The starting design is a nanobody that rests on a largely helical face of the Death on curing protein from Rhizobiaceae. All structures and outcomes here are computed, not measured.

Target: MPAEAIIKFNRQQVALTEENYALLFPEKLDGAIMRPQNSFYYDGNSDVVSLSVNLMLSVASAHAFEQGNKRTGFVSGYAFLLSNGYDIRADLLDSAYLGQAFTDLIKRVRTASEFEAILKANVFAV

Starting nanobody: QVQLVESGGGVVQPGRSLRLSCAASGFTGDFLGAGWYRQAPGKQRELVASINWDGSTINYADSVKGRFTISRDNSKNTMYLQMNSLKPEDTAVYYCARRDFFPGSGLSVSDYWGQGTQVTVSS

Predicted complex (target, then binder):
Amino acid sequence: MPAEAIIKFNRQQVALTEENYALLFPEKLDGAIMRPQNSFYYDGNSDVVSLSVNLMLSVASAHAFEQGNKRTGFVSGYAFLLSNGYDIRADLLDSAYLGQAFTDLIKRVRTASEFEAILKANVFAV
Amino acid sequence: QVQLVESGGGVVQPGRSLRLSCAASGFTGDFLGAGWYRQAPGKQRELVASINWDGSTINYADSVKGRFTISRDNSKNTMYLQMNSLKPEDTAVYYCARRDFFPGSGLSVSDYWGQGTQVTVSS
Repeated sequence: MPAEAIIKFNRQQVALTEENYALLFPEKLDGAIMRPQNSFYYDGNSDVVSLSVNLMLSVASAHAFEQGNKRTGFVSGYAFLLSNGYDIRADLLDSAYLGQAFTDLIKRVRTASEFEAILKANVFAV
Repeated sequence: QVQLVESGGGVVQPGRSLRLSCAASGFTGDFLGAGWYRQAPGKQRELVASINWDGSTINYADSVKGRFTISRDNSKNTMYLQMNSLKPEDTAVYYCARRDFFPGSGLSVSDYWGQGTQVTVSS
């Protein structure tokens, strides 16, 4: 996932809510992008959904942007799925359930495995 | 305000070609996904072709493979459907659709639709 794409996603997200755009810590963004790559190379993880969730968490938790870090994390992982030939059912994407489940994941109330299971049940090949 | 406007529909004879355009305005960035759908009278709307945000994934309905080509021009914020070798069964209202973020929602992603353009293939 290119850093430029993640930056564009953040700009778009904060524009929707009239929040300021700022990339405060470019190095934290670079680190967040590397975590899913390290999982692939060192842990042998080739599960696209698992890598997507890793990217979501990594970007959301890095706090590289002034605003919109959670939203940007989610979108980046969703865009990664799309680039790998998968999509998520529209009724899940348009639901409050997914938003709450992702918030719970960030707060460590829900495990990564539990969140992955929600996505895997609703992901399909395109 | 956001808007998708289809153009390029019309009445043509079988075997001829049409090129549909979908112009987008008012959106705050690039789409996550986009596509063309069609609906014949009395039938359910069906996917014709789709393309994702970076162009790496393109899909076609089996009934149009080899005849239709989806493409995009990011500099004009416009998506196209080139329809070759048209058949009477291609007669439908064609809609473009765009998957993008919904304002006022934290993680919601919504599909946005144009009003449609009629394609009629008849002798």

Numbering is sequential along each chain, without an antibody scheme. In CDR1, Leu32 lies against target Tyr78. CDR2 gathers around target Leu82 and Ser83, with binder Trp53 reaching target Ala5 and Phe9. CDR3 pairs Arg99 with target Asp87 and sets its Phe101 and Leu107 against the helices. Each step makes swaps in the baseline, the best binder so far.

Problem 1. What do R99Y and L107Y, both in CDR3, do together?

Solution. They are predicted to weaken binding and are dropped. Arg99 had a salt bridge to target Asp87, which tyrosine cannot form, and Leu107 lay against target Phe74 and Phe102. The variant cannot be placed reliably, so its contacts are unknown.

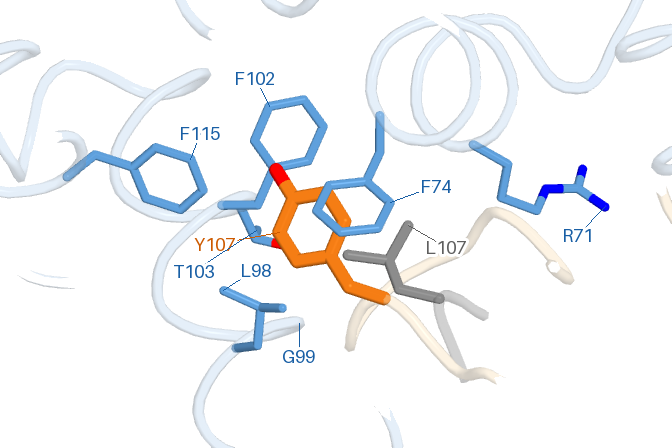
L107Y near target Phe74 and Phe102, with the old side chain gray, the new one orange and target residues blue. The close-ups each come from a single predicted structure, whose polar contacts are dashed; a bond that most other predictions lack is treated as absent in the text.

Problem 2. How does S50F in CDR2 fare with S108G in CDR3?

Solution. The pair is predicted to strengthen binding greatly and enters the baseline. Ser50 had no stable partner, whereas Phe50 covers hydrophobic target Leu82 and Val126. Ser108 only grazed target Leu93, while flexible Gly108 makes a backbone hydrogen bond to target Gln13. Either swap could supply the gain.

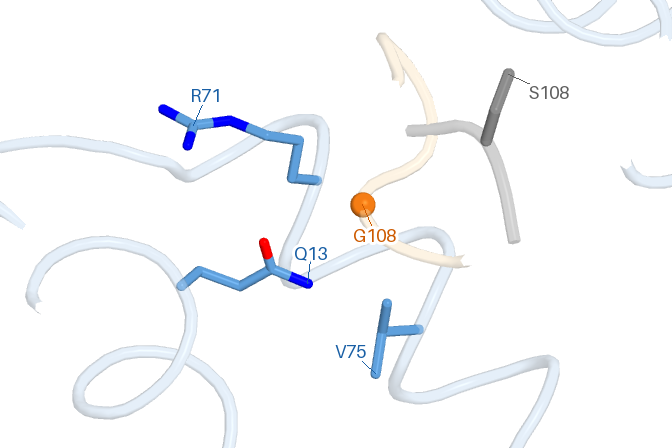
S108G with target Gln13, Arg71 and Val75.

Problem 3. What follows from D30E in CDR1 plus F50M?

Solution. By the model, this variant is less likely to bind, so the baseline stands. The longer Glu30 forms a salt bridge with target Lys8, which Asp30 only brushed. Met50 keeps target Val126 but loses Leu82, a loss that may outweigh the new bridge.

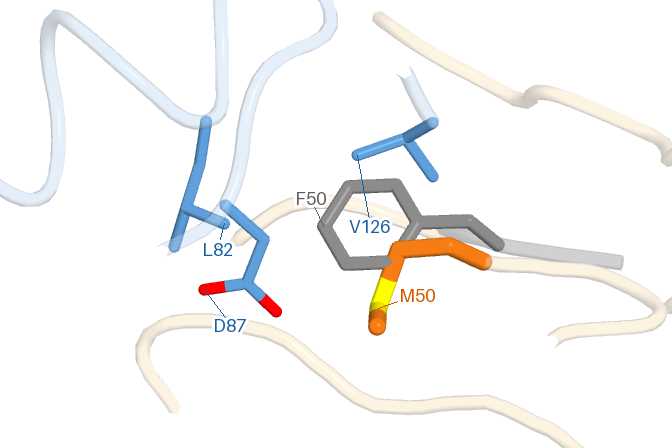
F50M with target Leu82, Asp87 and Val126.

Problem 4. What about F50W alone?

Solution. Predicted binding weakens sharply, and Phe50 stays. Tryptophan holds neither target Leu82 nor Val126, suggesting that its double ring is too bulky to settle where phenylalanine sat.

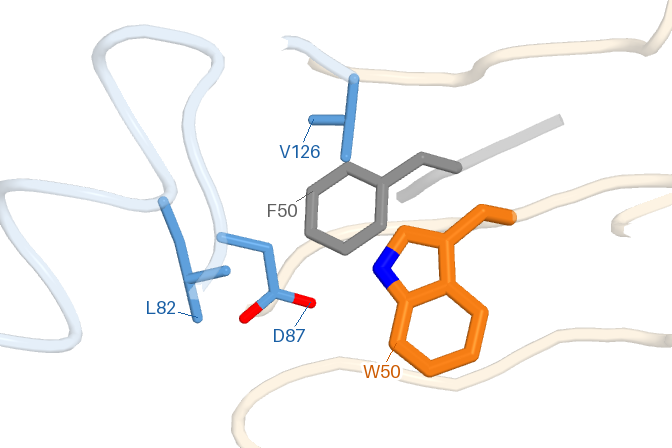
F50W with target Leu82, Asp87 and Val126.

Problem 5. What is the effect of F102S in the binder's CDR3?

Solution. The model makes binding more likely, and the swap is kept. The phenylalanine had no lasting contact, and serine merely skims target Leu16. The benefit may be indirect, since binder Asn52 now meets target Leu82 and binder Val109 meets target Val75.

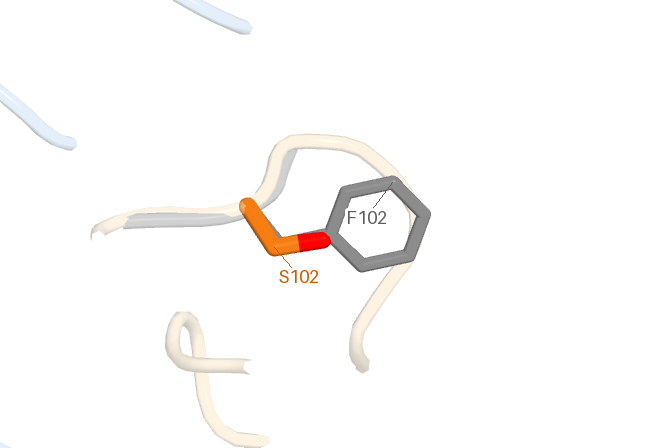
F102S, with no target residue near enough to draw.

Problem 6. How do F50L, R99N and G108R act together?

Solution. They are predicted to weaken binding severely, and none is kept. No reliable pose emerges to explain it. The swaps remove the ring against target Leu82, the charge facing target Asp87 and the glycine bonded to target Gln13, and any of these could matter.

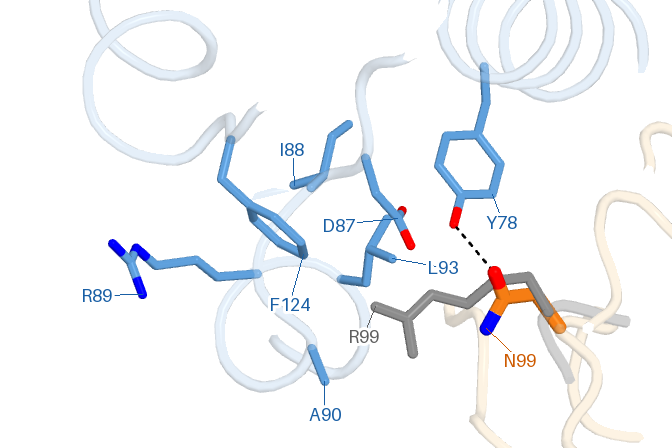
R99N with target Tyr78, Asp87 and Ile88.

Problem 7. What happens with N52K in CDR2 and V109S and D111H in CDR3?

Solution. Binding becomes far less likely in the model, leaving the baseline in place. Lys52 lacks asparagine's hydrogen bond to target Ser83. Val109 touched target Phe74, Val75 and Tyr78, but small, polar serine retains only Tyr78. His111 bonds to target Tyr78, Asp87 and the Ile88 backbone, perhaps competing with binder Arg99, which loses its own bonds to Tyr78 and Ile88.

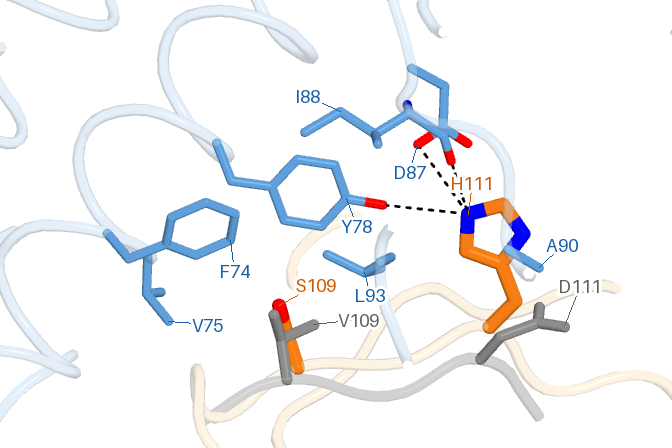
D111H and V109S with target Phe74, Val75, Tyr78 and Asp87.

Problem 8. Where do the CDR2 swaps F50S and W53Y lead?

Solution. Predicted binding is about the same, and the baseline holds. Ser50 gives up target Leu82 and scarcely reaches Val126. Tyr53 keeps tryptophan's packing against target Ala5, Phe9 and Ala79, but loses Met1 and the hydrogen bonds to Ala79 and Ser83. The contacts do not explain why this costs so little.

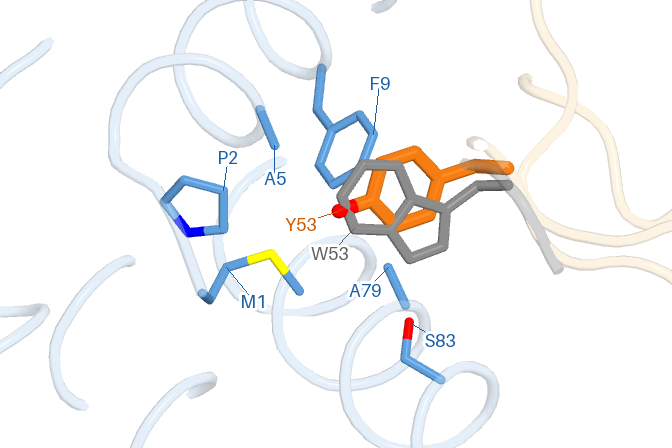
W53Y with target Ala5, Phe9, Ala79 and Ser83.

Problem 9. What if F50S and W53Y come with D111A in CDR3?

Solution. This set is predicted to strengthen binding, and all three swaps carry forward. Ser50 and Tyr53 sit as in the previous step, so the comparison points to D111A. Alanine preserves the contact with target Ala90 and the backbone hydrogen bond to target Asp94. It also removes a negative charge beside that aspartate, probably relieving repulsion.

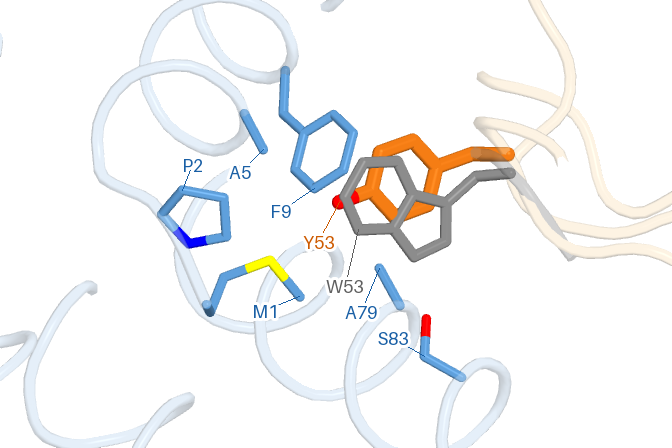
W53Y with target Met1, Ala5, Phe9 and Ala79.

Problem 10. What comes of L32F in CDR1 with F101L in CDR3?

Solution. The variant is much less likely to bind, by the model, and is set aside. Phe32 adds target Ala79 to leucine's contacts, but Leu101 keeps only target Gln12 and Val75, losing Phe9, Gln13 and Leu16. That reduced coverage is a plausible cause, though Phe32 may contribute.

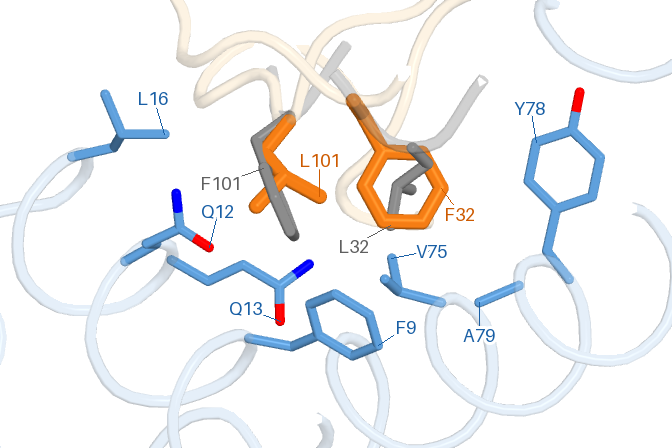
L32F and F101L with target Phe9, Leu16, Val75 and Tyr78.

Problem 11. How does L107V compare?

Solution. The prediction hardly moves, and Leu107 remains. The shorter valine still meets target Phe74 and Leu98 while losing target Gly99 and Phe102, so those last contacts appear dispensable.

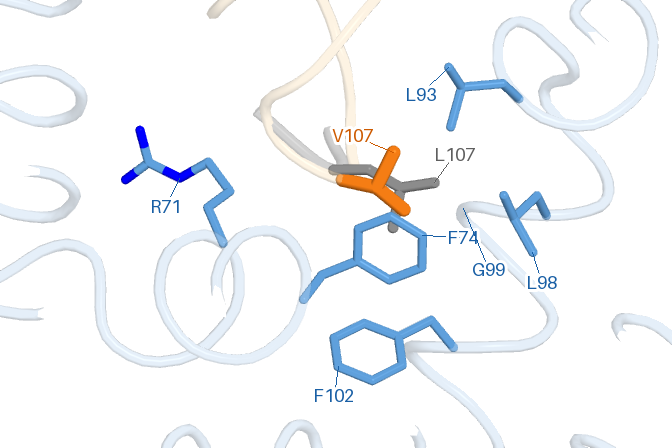
L107V with target Phe74, Leu98, Gly99 and Phe102.

Problem 12. What does S50L do?

Solution. Modelled binding stays roughly level, so Ser50 is retained. Leucine reaches target Leu82 and Gly85, where serine made almost no contact. Losses elsewhere may offset this, including binder Arg99's bond to the target Ile88 backbone.

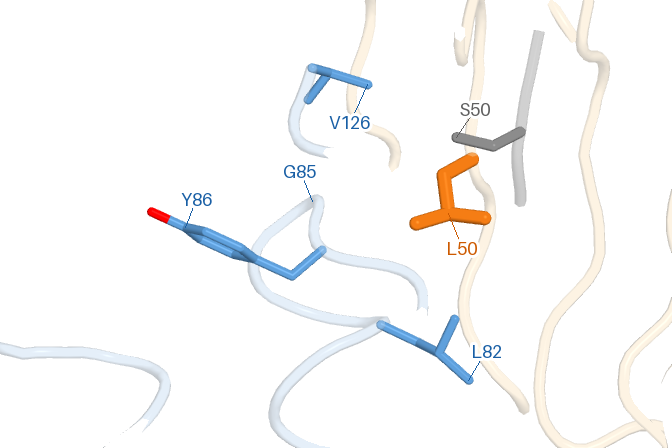
S50L with target Leu82, Gly85 and Val126.

Problem 13. How does R99Y fare on its own?

Solution. It is predicted to weaken binding greatly and is discarded. Tyrosine still lies against target Tyr78 and hydrogen bonds to Asp87, but arginine's salt bridge and its bonds to target Tyr78 and Ile88 disappear. A neutral hydrogen bond seems a poor substitute for that charged network.

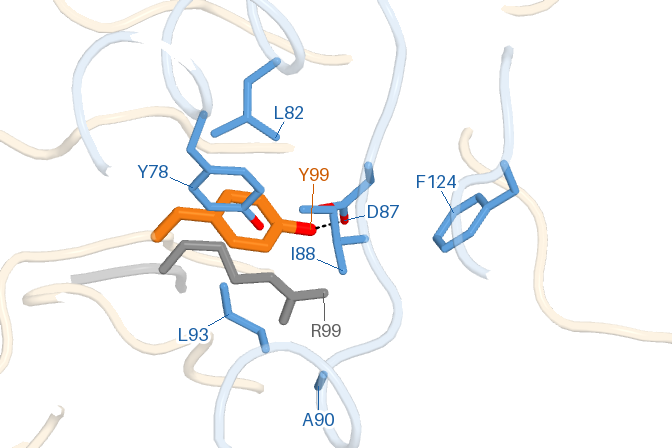
R99Y with target Tyr78, Asp87 and Ile88.

Problem 14. What results from N52F, S102F and L107F?

Solution. The model finds binding far less likely, and the baseline is unchanged. Phe52 cannot make asparagine's hydrogen bond to target Ser83, S102F reverses a favorable swap, and Phe107 adds bulk near target Phe74. Without a dependable pose, these remain possible reasons only.

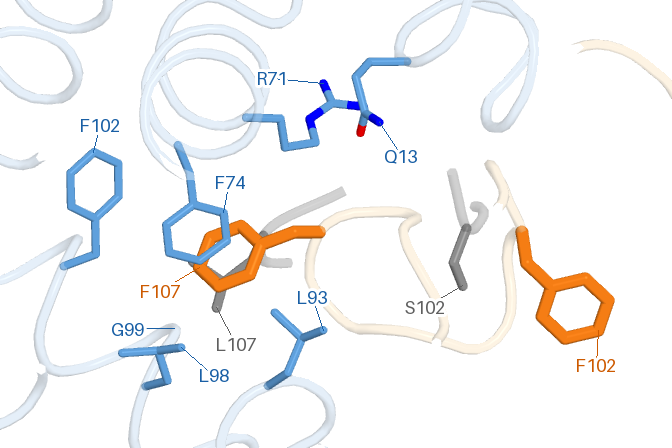
L107F and S102F with target Gln13, Phe74 and Leu98.

Problem 15. What is the effect of N52D?

Solution. Weaker binding is predicted, so Asn52 stays. Aspartate has nearly the same shape and keeps the bond to target Ser83. Its charge may be costly to shield from water, and binder Arg99 also loses its bond to target Ile88.

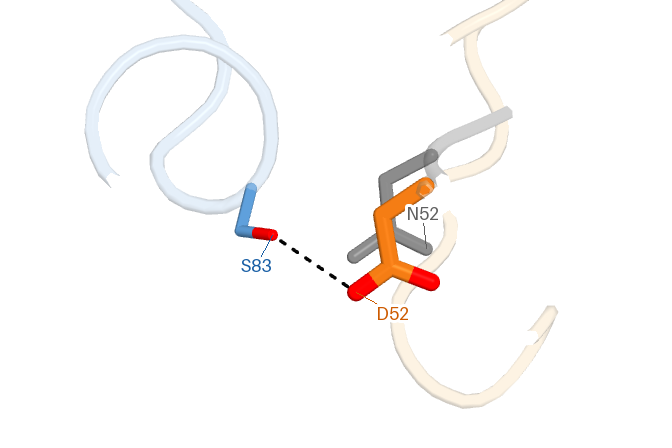
N52D with target Ser83.

Problem 16. What happens with R99L?

Solution. Computed binding falls steeply, and Arg99 is kept. Leucine rests against target Tyr78 and Leu82 but offers no salt bridge or side-chain hydrogen bonds. As with tyrosine, packing apparently cannot replace arginine's polar contacts.

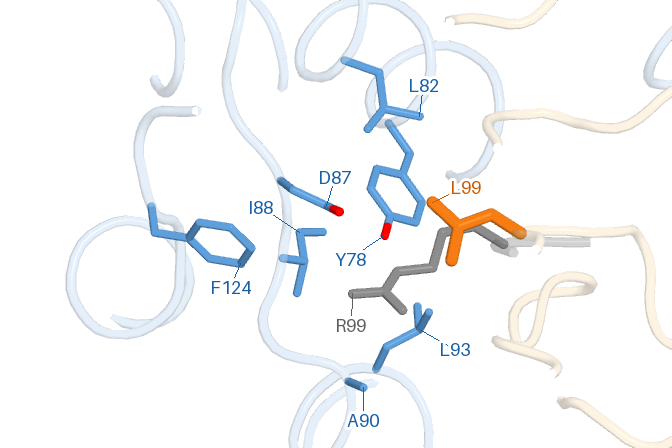
R99L with target Tyr78, Leu82 and Asp87.

Problem 17. How do S105D and V109D in CDR3 behave?

Solution. They make binding much less likely, by the model, and are dropped. Ser105 only grazed target Arg71, while Val109 sat among target Phe74, Val75, Tyr78 and Leu93. A charge in that hydrophobic patch is the likelier problem, though there is no trustworthy pose to check.

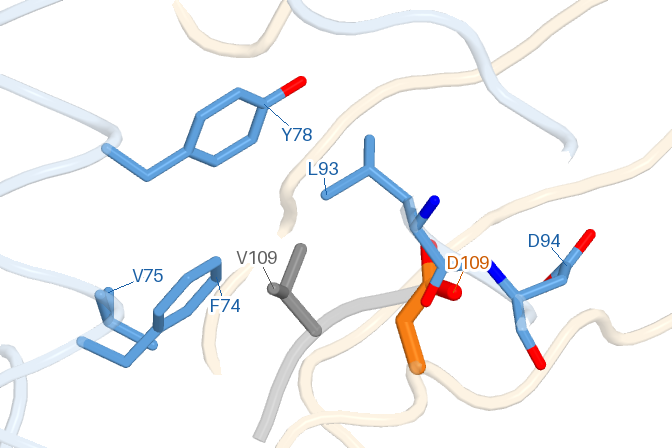
V109D with target Phe74, Val75, Tyr78 and Leu93.

Problem 18. What do N52H and T57N in CDR2 do alongside R99N?

Solution. They are predicted to weaken binding substantially, and none carries forward. Asn52 and Thr57 both bonded to target Ser83, whereas their replacements find no stable partner. Asn99 keeps target Tyr78 but loses Asp87 and Ile88. Both losses may contribute.

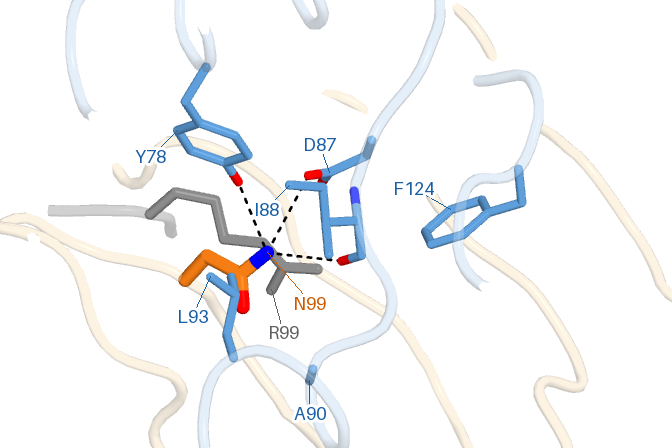
R99N with target Tyr78, Asp87 and Ile88.

The best design comes from step 9. It differs from the start by W53Y, F102S, S108G and D111A, with position 50 back at serine, and is predicted to bind far more strongly.

Best design: QVQLVESGGGVVQPGRSLRLSCAASGFTGDFLGAGWYRQAPGKQRELVASINYDGSTINYADSVKGRFTISRDNSKNTMYLQMNSLKPEDTAVYYCARRDFSPGSGLGVSAYWGQGTQVTVSS

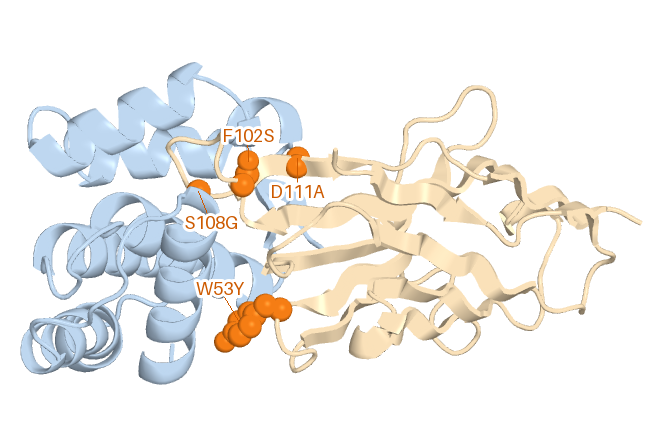
The whole final complex, target pale blue and binder pale orange, with side chains that differ from the start as orange spheres.

The predictions favor arginine at binder position 99, engaging target Tyr78, Asp87 and the Ile88 backbone. Around it they favor hydrophobic cover: Leu32 and Val109 on target Val75 and Tyr78, Phe101 spanning target Phe9 to Leu16, an aromatic ring at 53, and leucine or valine at 107. Neutral, polar Asn52 and Thr57 suit target Ser83. Small residues suit binder positions 102, 111 and probably 108, although Gly108 is never tested alone.

They disfavor replacing Arg99, putting tryptophan at the otherwise fairly tolerant position 50, and placing negative charge at 52 or beside target Asp94. Combined swaps also argue, less directly, against a polar residue at 109 or a smaller one at 101.